Mutational analysis of a minibinder against aspartate 1-decarboxylase

The target is aspartate 1-decarboxylase, with the sequence: MNISLLRTKIHRATVTGADLNYEGSVSICPDLIKASGLLMNERVDIYNCNNGARFSTYVIKGKKGEICLNGAAARHVQKGDLVIICSYCGLSMDEAKKHEPTVVFVNAKNKVTEKRKEDRKNNK

The starting design is a 76-residue minibinder: MSREAIEELIRHAERLEEAYREGNRYGKSRAFEDLFFVAVDNGGDRELLKEINRAALDPEKIRELKALLERLKAAA

Co-folded model of the target and the binder:
């Protein structure tokens, strides 16, 4: 039996653009892709902290500092909104007991300010 | 929004406040997410989301968030 767990997230990143005229995706800064361990074309869930929208899309490589919502995803954001970008993974119960998700914190310019695996002791 | 959801939001606002006092960045992140998802999942309006976001950036704003939540609870 596999259960779904948070694999990685980018916490409260700033949307830099929205483009209705491209294929549905999220363009993500290469530094954030590297820090989060997100893969090209990986499915992500995105939560808009400003308006409460929740939607899914997939990752493509963006420009430095970029978080751009493309296609249908663009309808859910405005430039300057804060988003949480999450990826989930399926793990066995044994793997789940050992799992620590990666959490990436950023500043207002989408530069990494902290990255590490979430520690259960520090979580509460 | 139900009384139960509002009471849960109040508990998470208190967790956010505690995380600030402890300097616990992960605890602040978790308390914020709990506030956010409970609010969204229970019909929280844009004013509530705005106050949650303000509290996540400024611990002085947690008091204002709690006051809003108490008003919502009284109306529920």
């Amino acid at each position: 039996m596999n259960i779904s767990l948070l694999r990685t997230k980018i916490h409260r990143a700033t949307v830099t653009g929205a483009d209705l005229n491209y294929e549905g995706s999220v363009s993500i800064c290469p530094d954030l892709i590297k820090a989060s361990g997100l893969l090209m074309n990986e499915r992500v869930d995105i939560y808009n902290c400003n308006n409460g929208a929740r939607f899914s899309t997939y990752v493509i490589k963006g420009k430095k500092g970029e978080i751009c919502l493309n296609g249908a995803a663009a309808r859910h954001v405005q430039k300057g909104d804060l988003v949480i970008i999450c990826s989930y993974c399926g793990l066995s119960m044994d793997e789940a007991k050992k799992h620590e998700p990666t959490v990436v914190f950023v500043n207002a310019k989408n530069k990494v300010t902290e990255k590490r695996k979430e520690d259960r002791k520090n979580n509460k | 929004m139900s009384r139960e959801a509002i009471e849960e939001l109040i508990r998470h606002a208190e967790r956010l406040e505690e995380a600030y006092r402890e300097g616990n960045r992960y605890g602040k992140s978790r308390a914020f997410e709990d506030l956010f998802f409970v609010a969204v999942d229970n019909g929280g309006d844009r004013e509530l989301l705005k106050e949650i976001n303000r509290a996540a950036l400024d611990p002085e704003k947690i008091r204002e968030l709690k006051a809003l939540l108490e008003r919502l609870k009284a109306a529920a």

All structures and outcomes are computed rather than measured, with each effect drawn from a comparison of predicted interfaces.

The first step mutates binder Arg30 to Asn and Glu33 to Arg, after which predicted binding is weaker than for the starting design. In that parent, both sit on helix 2: Arg30 hydrogen-bonds to target Asn123, while Glu33 forms a salt bridge with target Lys9 and a hydrogen bond with target His11. The variant cannot be placed reliably, perhaps because arginine brings positive charge beside the lysine.

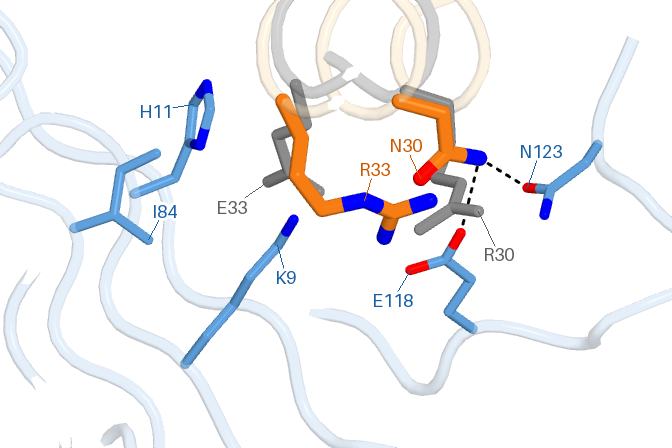
Glu33 to Arg and Arg30 to Asn near target Lys9, His11 and Asn123, with old side chains gray, new ones orange and target residues blue. Throughout, dashed lines are the polar contacts of just the one model drawn; some don't hold up in repeat predictions, and the text doesn't count them.

Step 2 changes Ser29 to Pro and Asp41 to Leu, and against the parent the variant is predicted to bind more weakly. Ser29 normally rests on target His11 and Phe105, and Asp41 pairs with target Arg54. No dependable binding mode emerges. Proline may distort helix 2, and leucine cannot form the salt bridge, so either could be responsible.

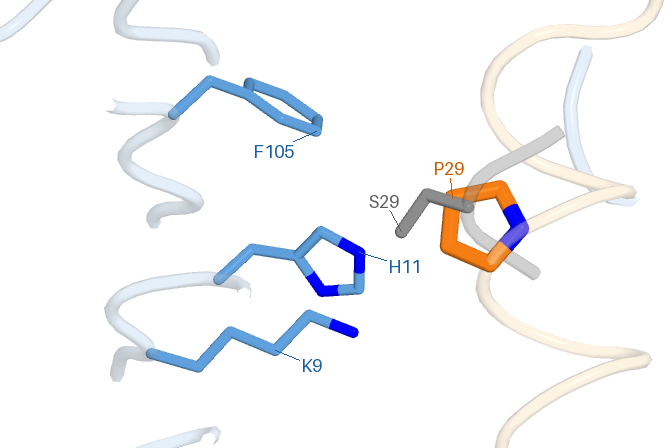
Ser29 to Pro beside target Lys9, His11 and Phe105.

Step 3, Asn24 to Gly with Arg25 to Lys, gives a roughly equivalent binder in the prediction. Loop residue 24 loses its hydrogen bond to the backbone of target Asn122. Lys25 still meets target Phe105 but lacks the arginine's hydrogen bond to Thr113 and salt bridge to Glu114. These polar links appear dispensable, although new contacts from binder Phe37 and Val40 may compensate. The parent is retained.

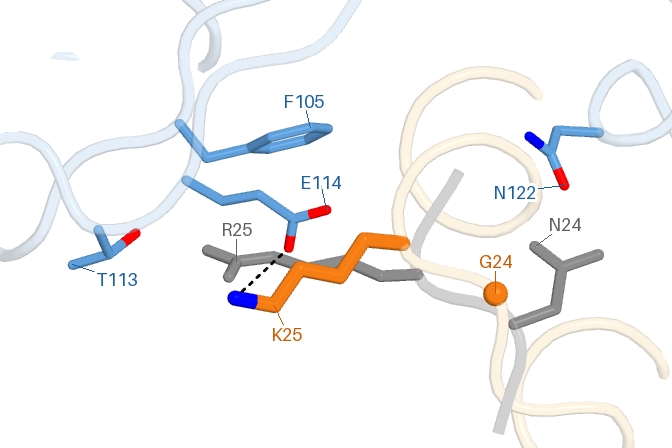
Arg25 to Lys and Asn24 to Gly with target Phe105, Thr113, Glu114 and Asn122.

In step 4, the variant carrying Arg25 to Met and Glu33 to Gln is predicted to bind more tightly than the parent, and replaces it. Met25 lies against target Phe105 and Glu114. Gln33 trades the salt bridge with target Lys9 for a hydrogen bond and meets target Tyr47 and Ile84. The binder shifts, and its Ser29 gains a hydrogen bond to target His11. Neutral side chains may suit these partly nonpolar surfaces, though neither mutation is tested alone.

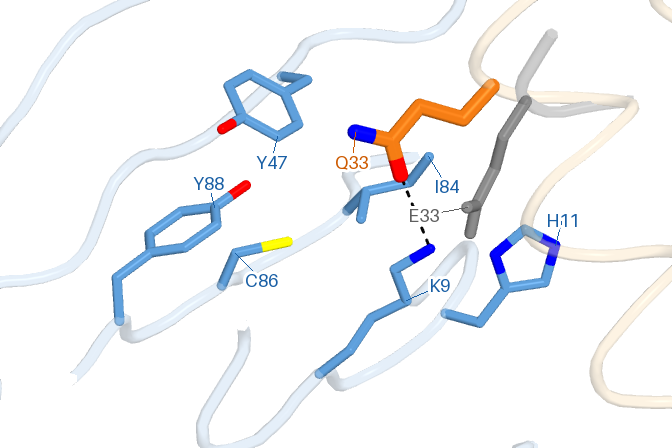
Glu33 to Gln among target Lys9, His11, Tyr47 and Ile84.

Following Ser29 to Tyr and Phe37 to Glu in step 5, the target is expected to be bound far less well, and the binder has no clear placement. The parent's Ser29 hydrogen-bonds to target Lys9 and His11, in a space probably too small for tyrosine. Glutamate also removes the ring that covers target Tyr47, Gly52 and Arg54.

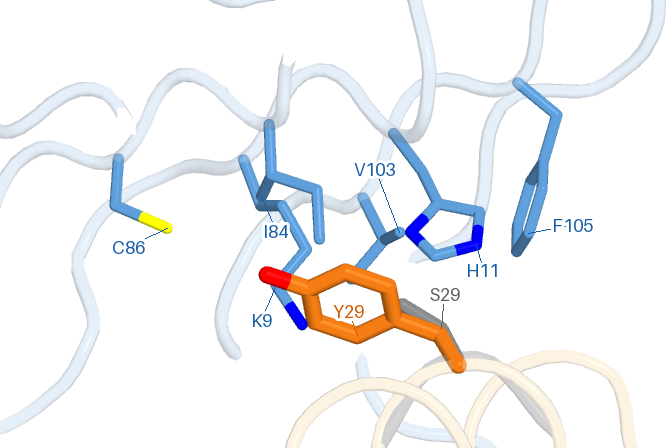
Ser29 to Tyr, overlaid on the parent's pose, with target Lys9, His11 and Phe105.

Step 6 changes Tyr26 to Trp and Phe37 to His, and compared with the parent the variant has far tighter predicted binding. Trp26 keeps the contacts with target Pro101 and Val103 and extends to Glu118. His37 stays against target Tyr47 and hydrogen-bonds to Arg54, which binder Phe36 and Val40 now also touch. A broader ring at one site and a polar ring at the other plausibly share the gain. Both are carried forward.

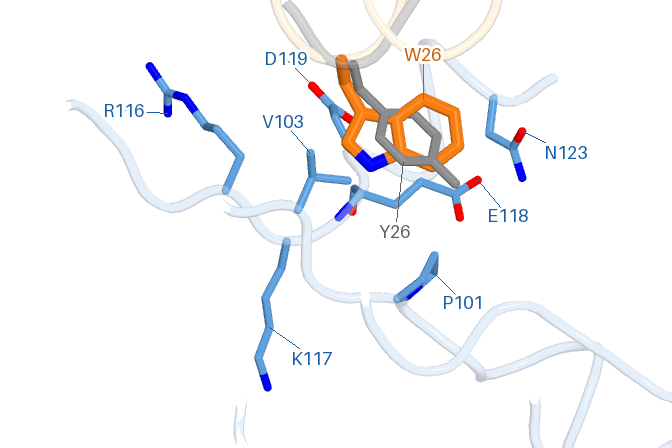
Tyr26 to Trp near target Pro101, Val103 and Glu118.

For step 7, Met25 to Arg with Ala55 to Leu, the computed verdict is a severely impaired binder. Met25 had covered target Phe105 and Glu114, whereas Ala55, on helix 3, makes no lasting target contact. This points tentatively to the arginine, but the modelled complex is too uncertain to show what changes.

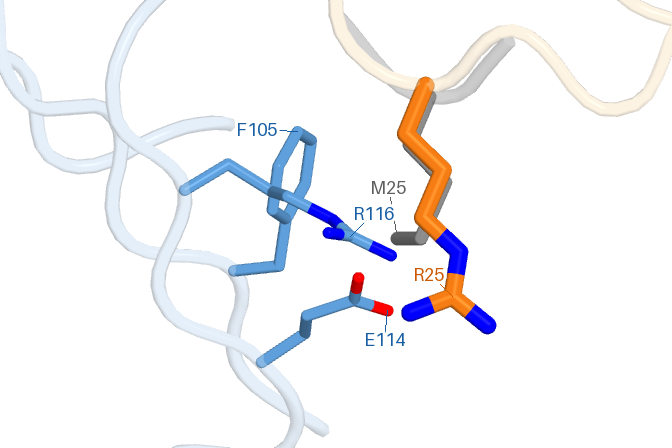
Met25 to Arg, overlaid on the parent's pose, with target Phe105, Glu114 and Arg116.

Step 8 pairs Met25 to Arg with Lys28 to Glu, and this variant is predicted to bind far less tightly than the parent. Arg25 touches target Phe105 and regains the salt bridge to Glu114, while position 28 has no steady contact in either form. The contacts do not explain the loss. Arginine is common to this step and the previous one, suggesting that this parent prefers methionine, though the charge reversal at 28 may also matter.

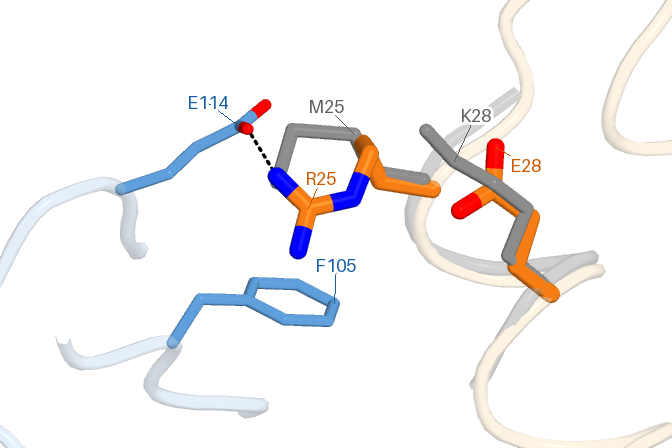
Met25 to Arg and Lys28 to Glu with target Phe105 and Glu114.

After Lys28 to Glu and Asn53 to Leu in step 9, modelled binding is far weaker than the parent's. Asn53, on helix 3, hydrogen-bonds to target Arg12 and the backbone of Cys49, but Leu53 lies against target Leu39 instead. Binder Trp26, Leu49 and Ala56 lose contact with target Pro101, Asn51 and Arg12, respectively. Since Glu28 also features in step 8, the leucine cannot be singled out.

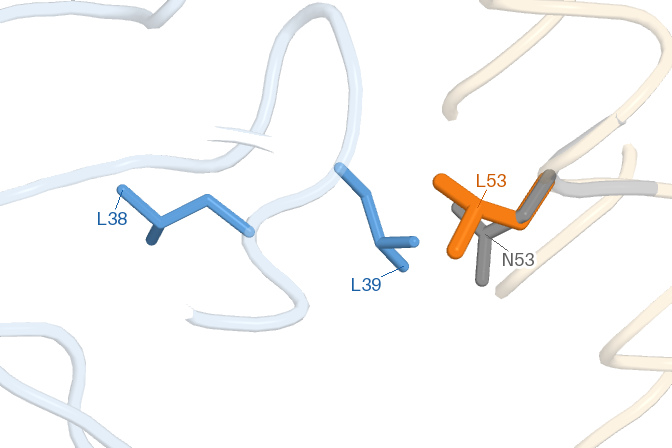
Asn53 to Leu, with the parent overlaid on the new pose, near target Leu38 and Leu39.

Step 10 introduces Val40 to Ile and Arg46 to Ser, and relative to the parent the variant is expected to bind much more weakly. Ile40 meets target Gly52 and Arg54 just as valine does. Ser46 no longer reaches target Asn51, and binder Phe32, Leu49 and Ala56 also lose contacts. The shorter residue at 46 or the added bulk at 40 may unseat helix 3.

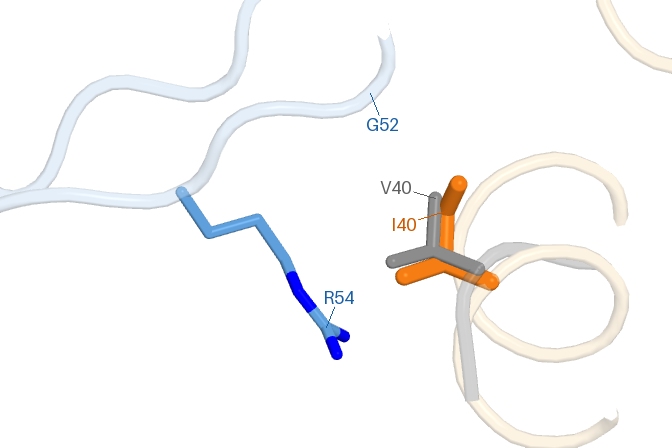
Val40 to Ile beside target Gly52 and Arg54.

Step 11, Phe36 to Glu with Val40 to Ala, yields a binder predicted to be greatly impaired, with no well-defined position on the target. In the parent, Phe36 spans target Tyr47, Asn48, Cys49, Gly52 and Arg54, and Val40 shares the last two. A carboxylate and a methyl group probably cannot replace this broad nonpolar cover, even with an arginine nearby.

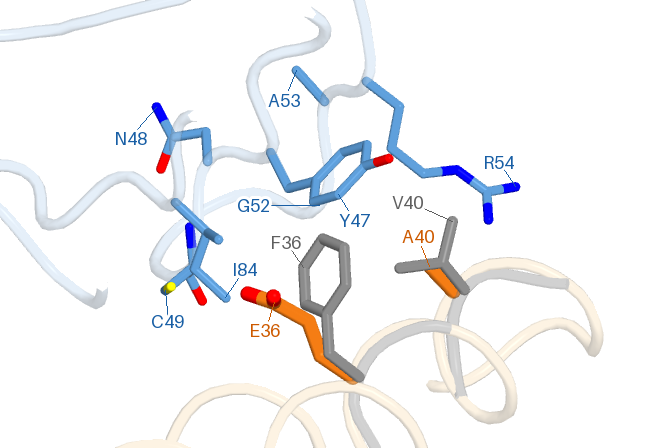
Phe36 to Glu and Val40 to Ala, overlaid on the parent's pose, with target Tyr47, Cys49, Gly52 and Arg54.

In step 12, the Asp41 to Thr and Leu49 to Gln variant is computed to bind far less tightly than the parent. The mutations remove the charge that pairs with target Arg54 and the nonpolar side chain resting on target Asn51. Either loss could matter, and the variant docks too uncertainly to separate them.

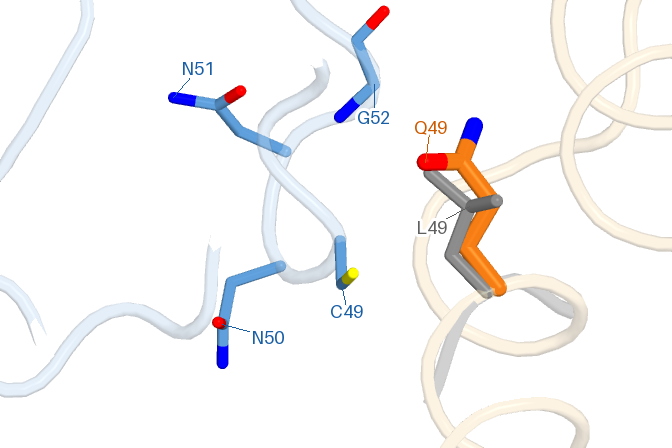
Leu49 to Gln, overlaid on the parent's pose, beside target Cys49, Asn50, Asn51 and Gly52.

With Met25 to Glu and Trp26 to Met in step 13, predicted binding falls far below the parent's, and no reliable complex is obtained. Glutamate would put a negative charge next to target Glu114. A flexible methionine is also unlikely to match the flat indole's coverage of target Pro101, Val103 and Glu118.

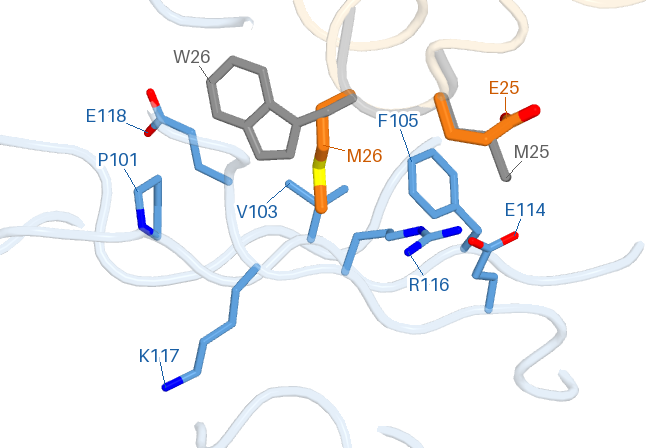
Trp26 to Met and Met25 to Glu, overlaid on the parent's pose, with target Pro101, Val103, Phe105 and Glu114.

Step 14 changes Trp26 to Tyr and Phe36 to Pro, and beside the parent the variant shows much weaker predicted binding. Its placement is unresolved. Tyrosine gives up the larger ring against target Pro101 and Val103, but earlier designs dock with it. Proline is therefore the likelier cause of the lost placement, since it removes the ring beside target Tyr47 and interrupts backbone hydrogen bonding in helix 2.

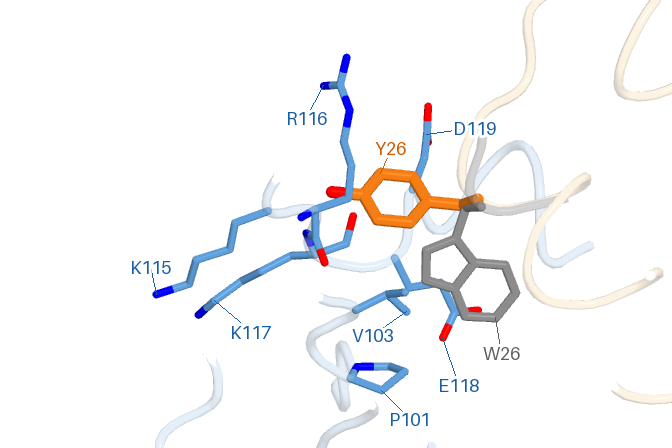
Trp26 to Tyr, overlaid on the parent's pose, near target Pro101, Val103 and Glu118.

For step 15, Arg30 to Tyr with Leu49 to Asn, the prediction is an impaired binder. Arg30 only grazes target Lys9, whereas Tyr30 meets target Leu6 and Glu118. Asn49 exchanges packing against target Asn51 for hydrogen bonds to the backbone of Cys49 and Asn50, and binder Arg46 also leaves Asn51. The new bonds may not repay the lost packing and the cost of stripping water from an amide.

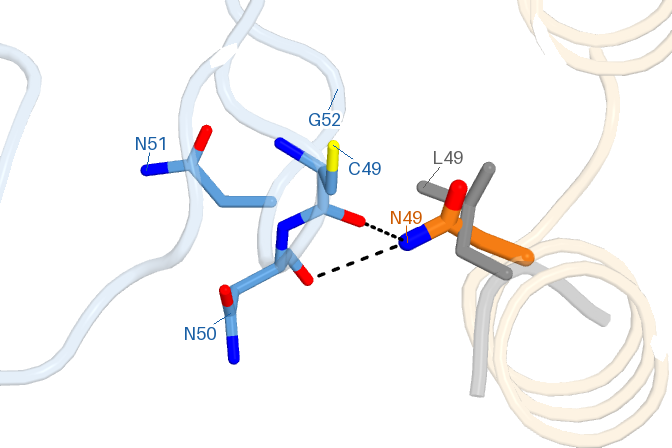
Leu49 to Asn with target Cys49, Asn50, Asn51 and Gly52.

In step 16, the Asn24 to Leu and Arg30 to Thr variant is expected to bind about as tightly as the parent. The old side chains merely brush target Asn122 and Lys9, respectively, and the new ones make no persistent contact. Both positions seem to contribute little here, and the parent stays.

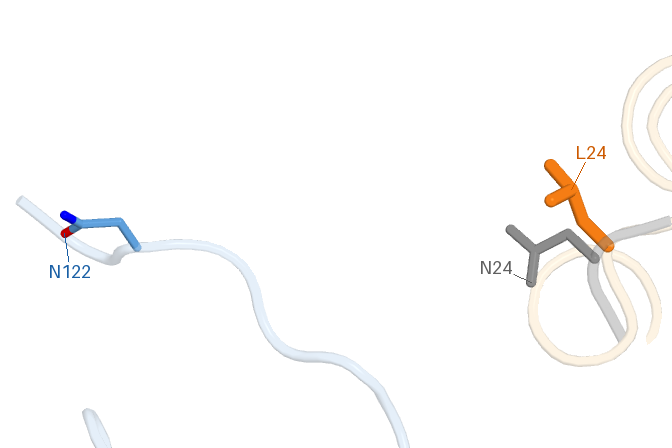
Asn24 to Leu near target Asn122.

Following Asn53 to Leu and Ala55 to Leu in step 17, the target is predicted to be bound better, and the variant becomes the parent. Leu53 gives up the asparagine's hydrogen bonds but remains against target Cys49, while Leu55 has no steady target contact. New hydrogen bonds join binder Gln33 to target Tyr88, and the backbones of binder Ser29 and Leu57 to target Lys9 and Arg12, although some packing is lost elsewhere. Leucine favors helices and may help seat helix 3. Both mutations appeared earlier with other partners, which casts further suspicion on Arg25 in step 7 and Glu28 in step 9.

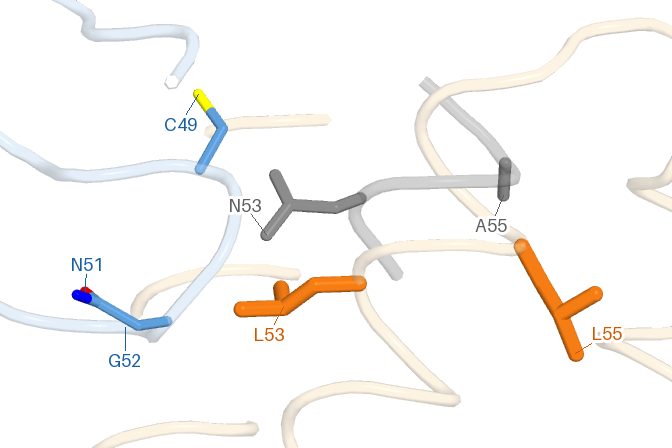
Asn53 to Leu and Ala55 to Leu, with the parent overlaid on the new pose, and target Cys49, Asn51 and Gly52.

Step 18 changes Asn24 to Glu and Leu57 to Met, and against the parent the variant has far weaker modelled binding. Leu57 nestles against target Arg12, Cys49 and Leu82, whereas Met57 holds no steady contact, and binder Ser29 loses target His11. Position 24 stays unengaged, so loss of the branched leucine is the likelier cause, though an effect of the added charge is not excluded.

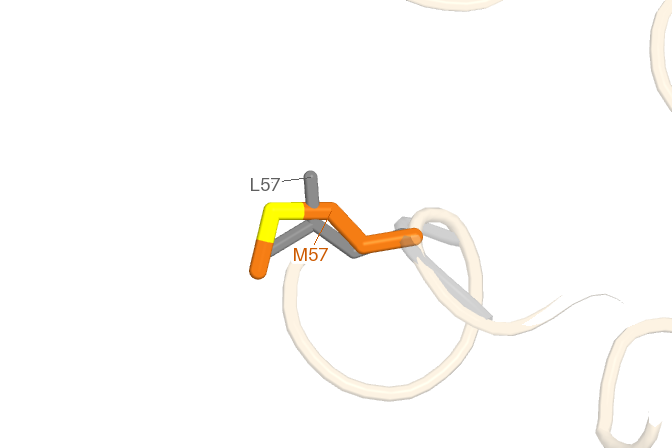
Leu57 to Met, with the parent overlaid on the new pose and no target residue close enough to draw.

The best design overall comes from step 17 and is predicted to bind far better than the start, with a confidently modelled interface. It carries Arg25 to Met, Tyr26 to Trp, Glu33 to Gln, Phe37 to His, Asn53 to Leu and Ala55 to Leu.

Its sequence is: MSREAIEELIRHAERLEEAYREGNMWGKSRAFQDLFHVAVDNGGDRELLKEILRLALDPEKIRELKALLERLKAAA

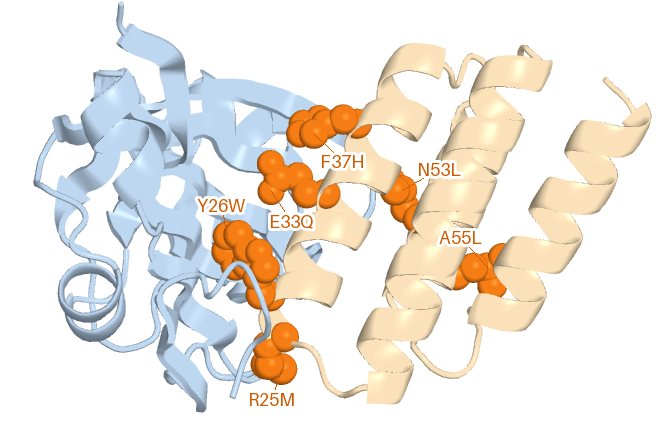
The whole final complex, with the target pale blue, the binder pale orange and side chains that differ from the start as orange spheres.

The predictions favor an interface carried mainly by binder helix 2, although paired mutations leave each individual preference an inference. At one end, they favor a neutral methionine at 25 against target Phe105 and a large aromatic at 26 over target Pro101 and Val103. In the middle, a small serine at 29 and a neutral glutamine at 33 supply hydrogen bonds around target Lys9, His11 and Tyr88. Farther along, the target patch of Tyr47, Gly52 and Arg54 suits nonpolar Phe36 and Val40, a hydrogen-bonding ring at 37 and an acid at 41. On helix 3, leucines at 53 and 57 are favored beside target Cys49, with Arg46 and Leu49 best retained. Binder positions 24 and 30 tolerate some substitutions. The predictions disfavor proline in helix 2, bulk at 29, arginine at 33, glutamate at 28, 36 or 37, and a return to charge at 25.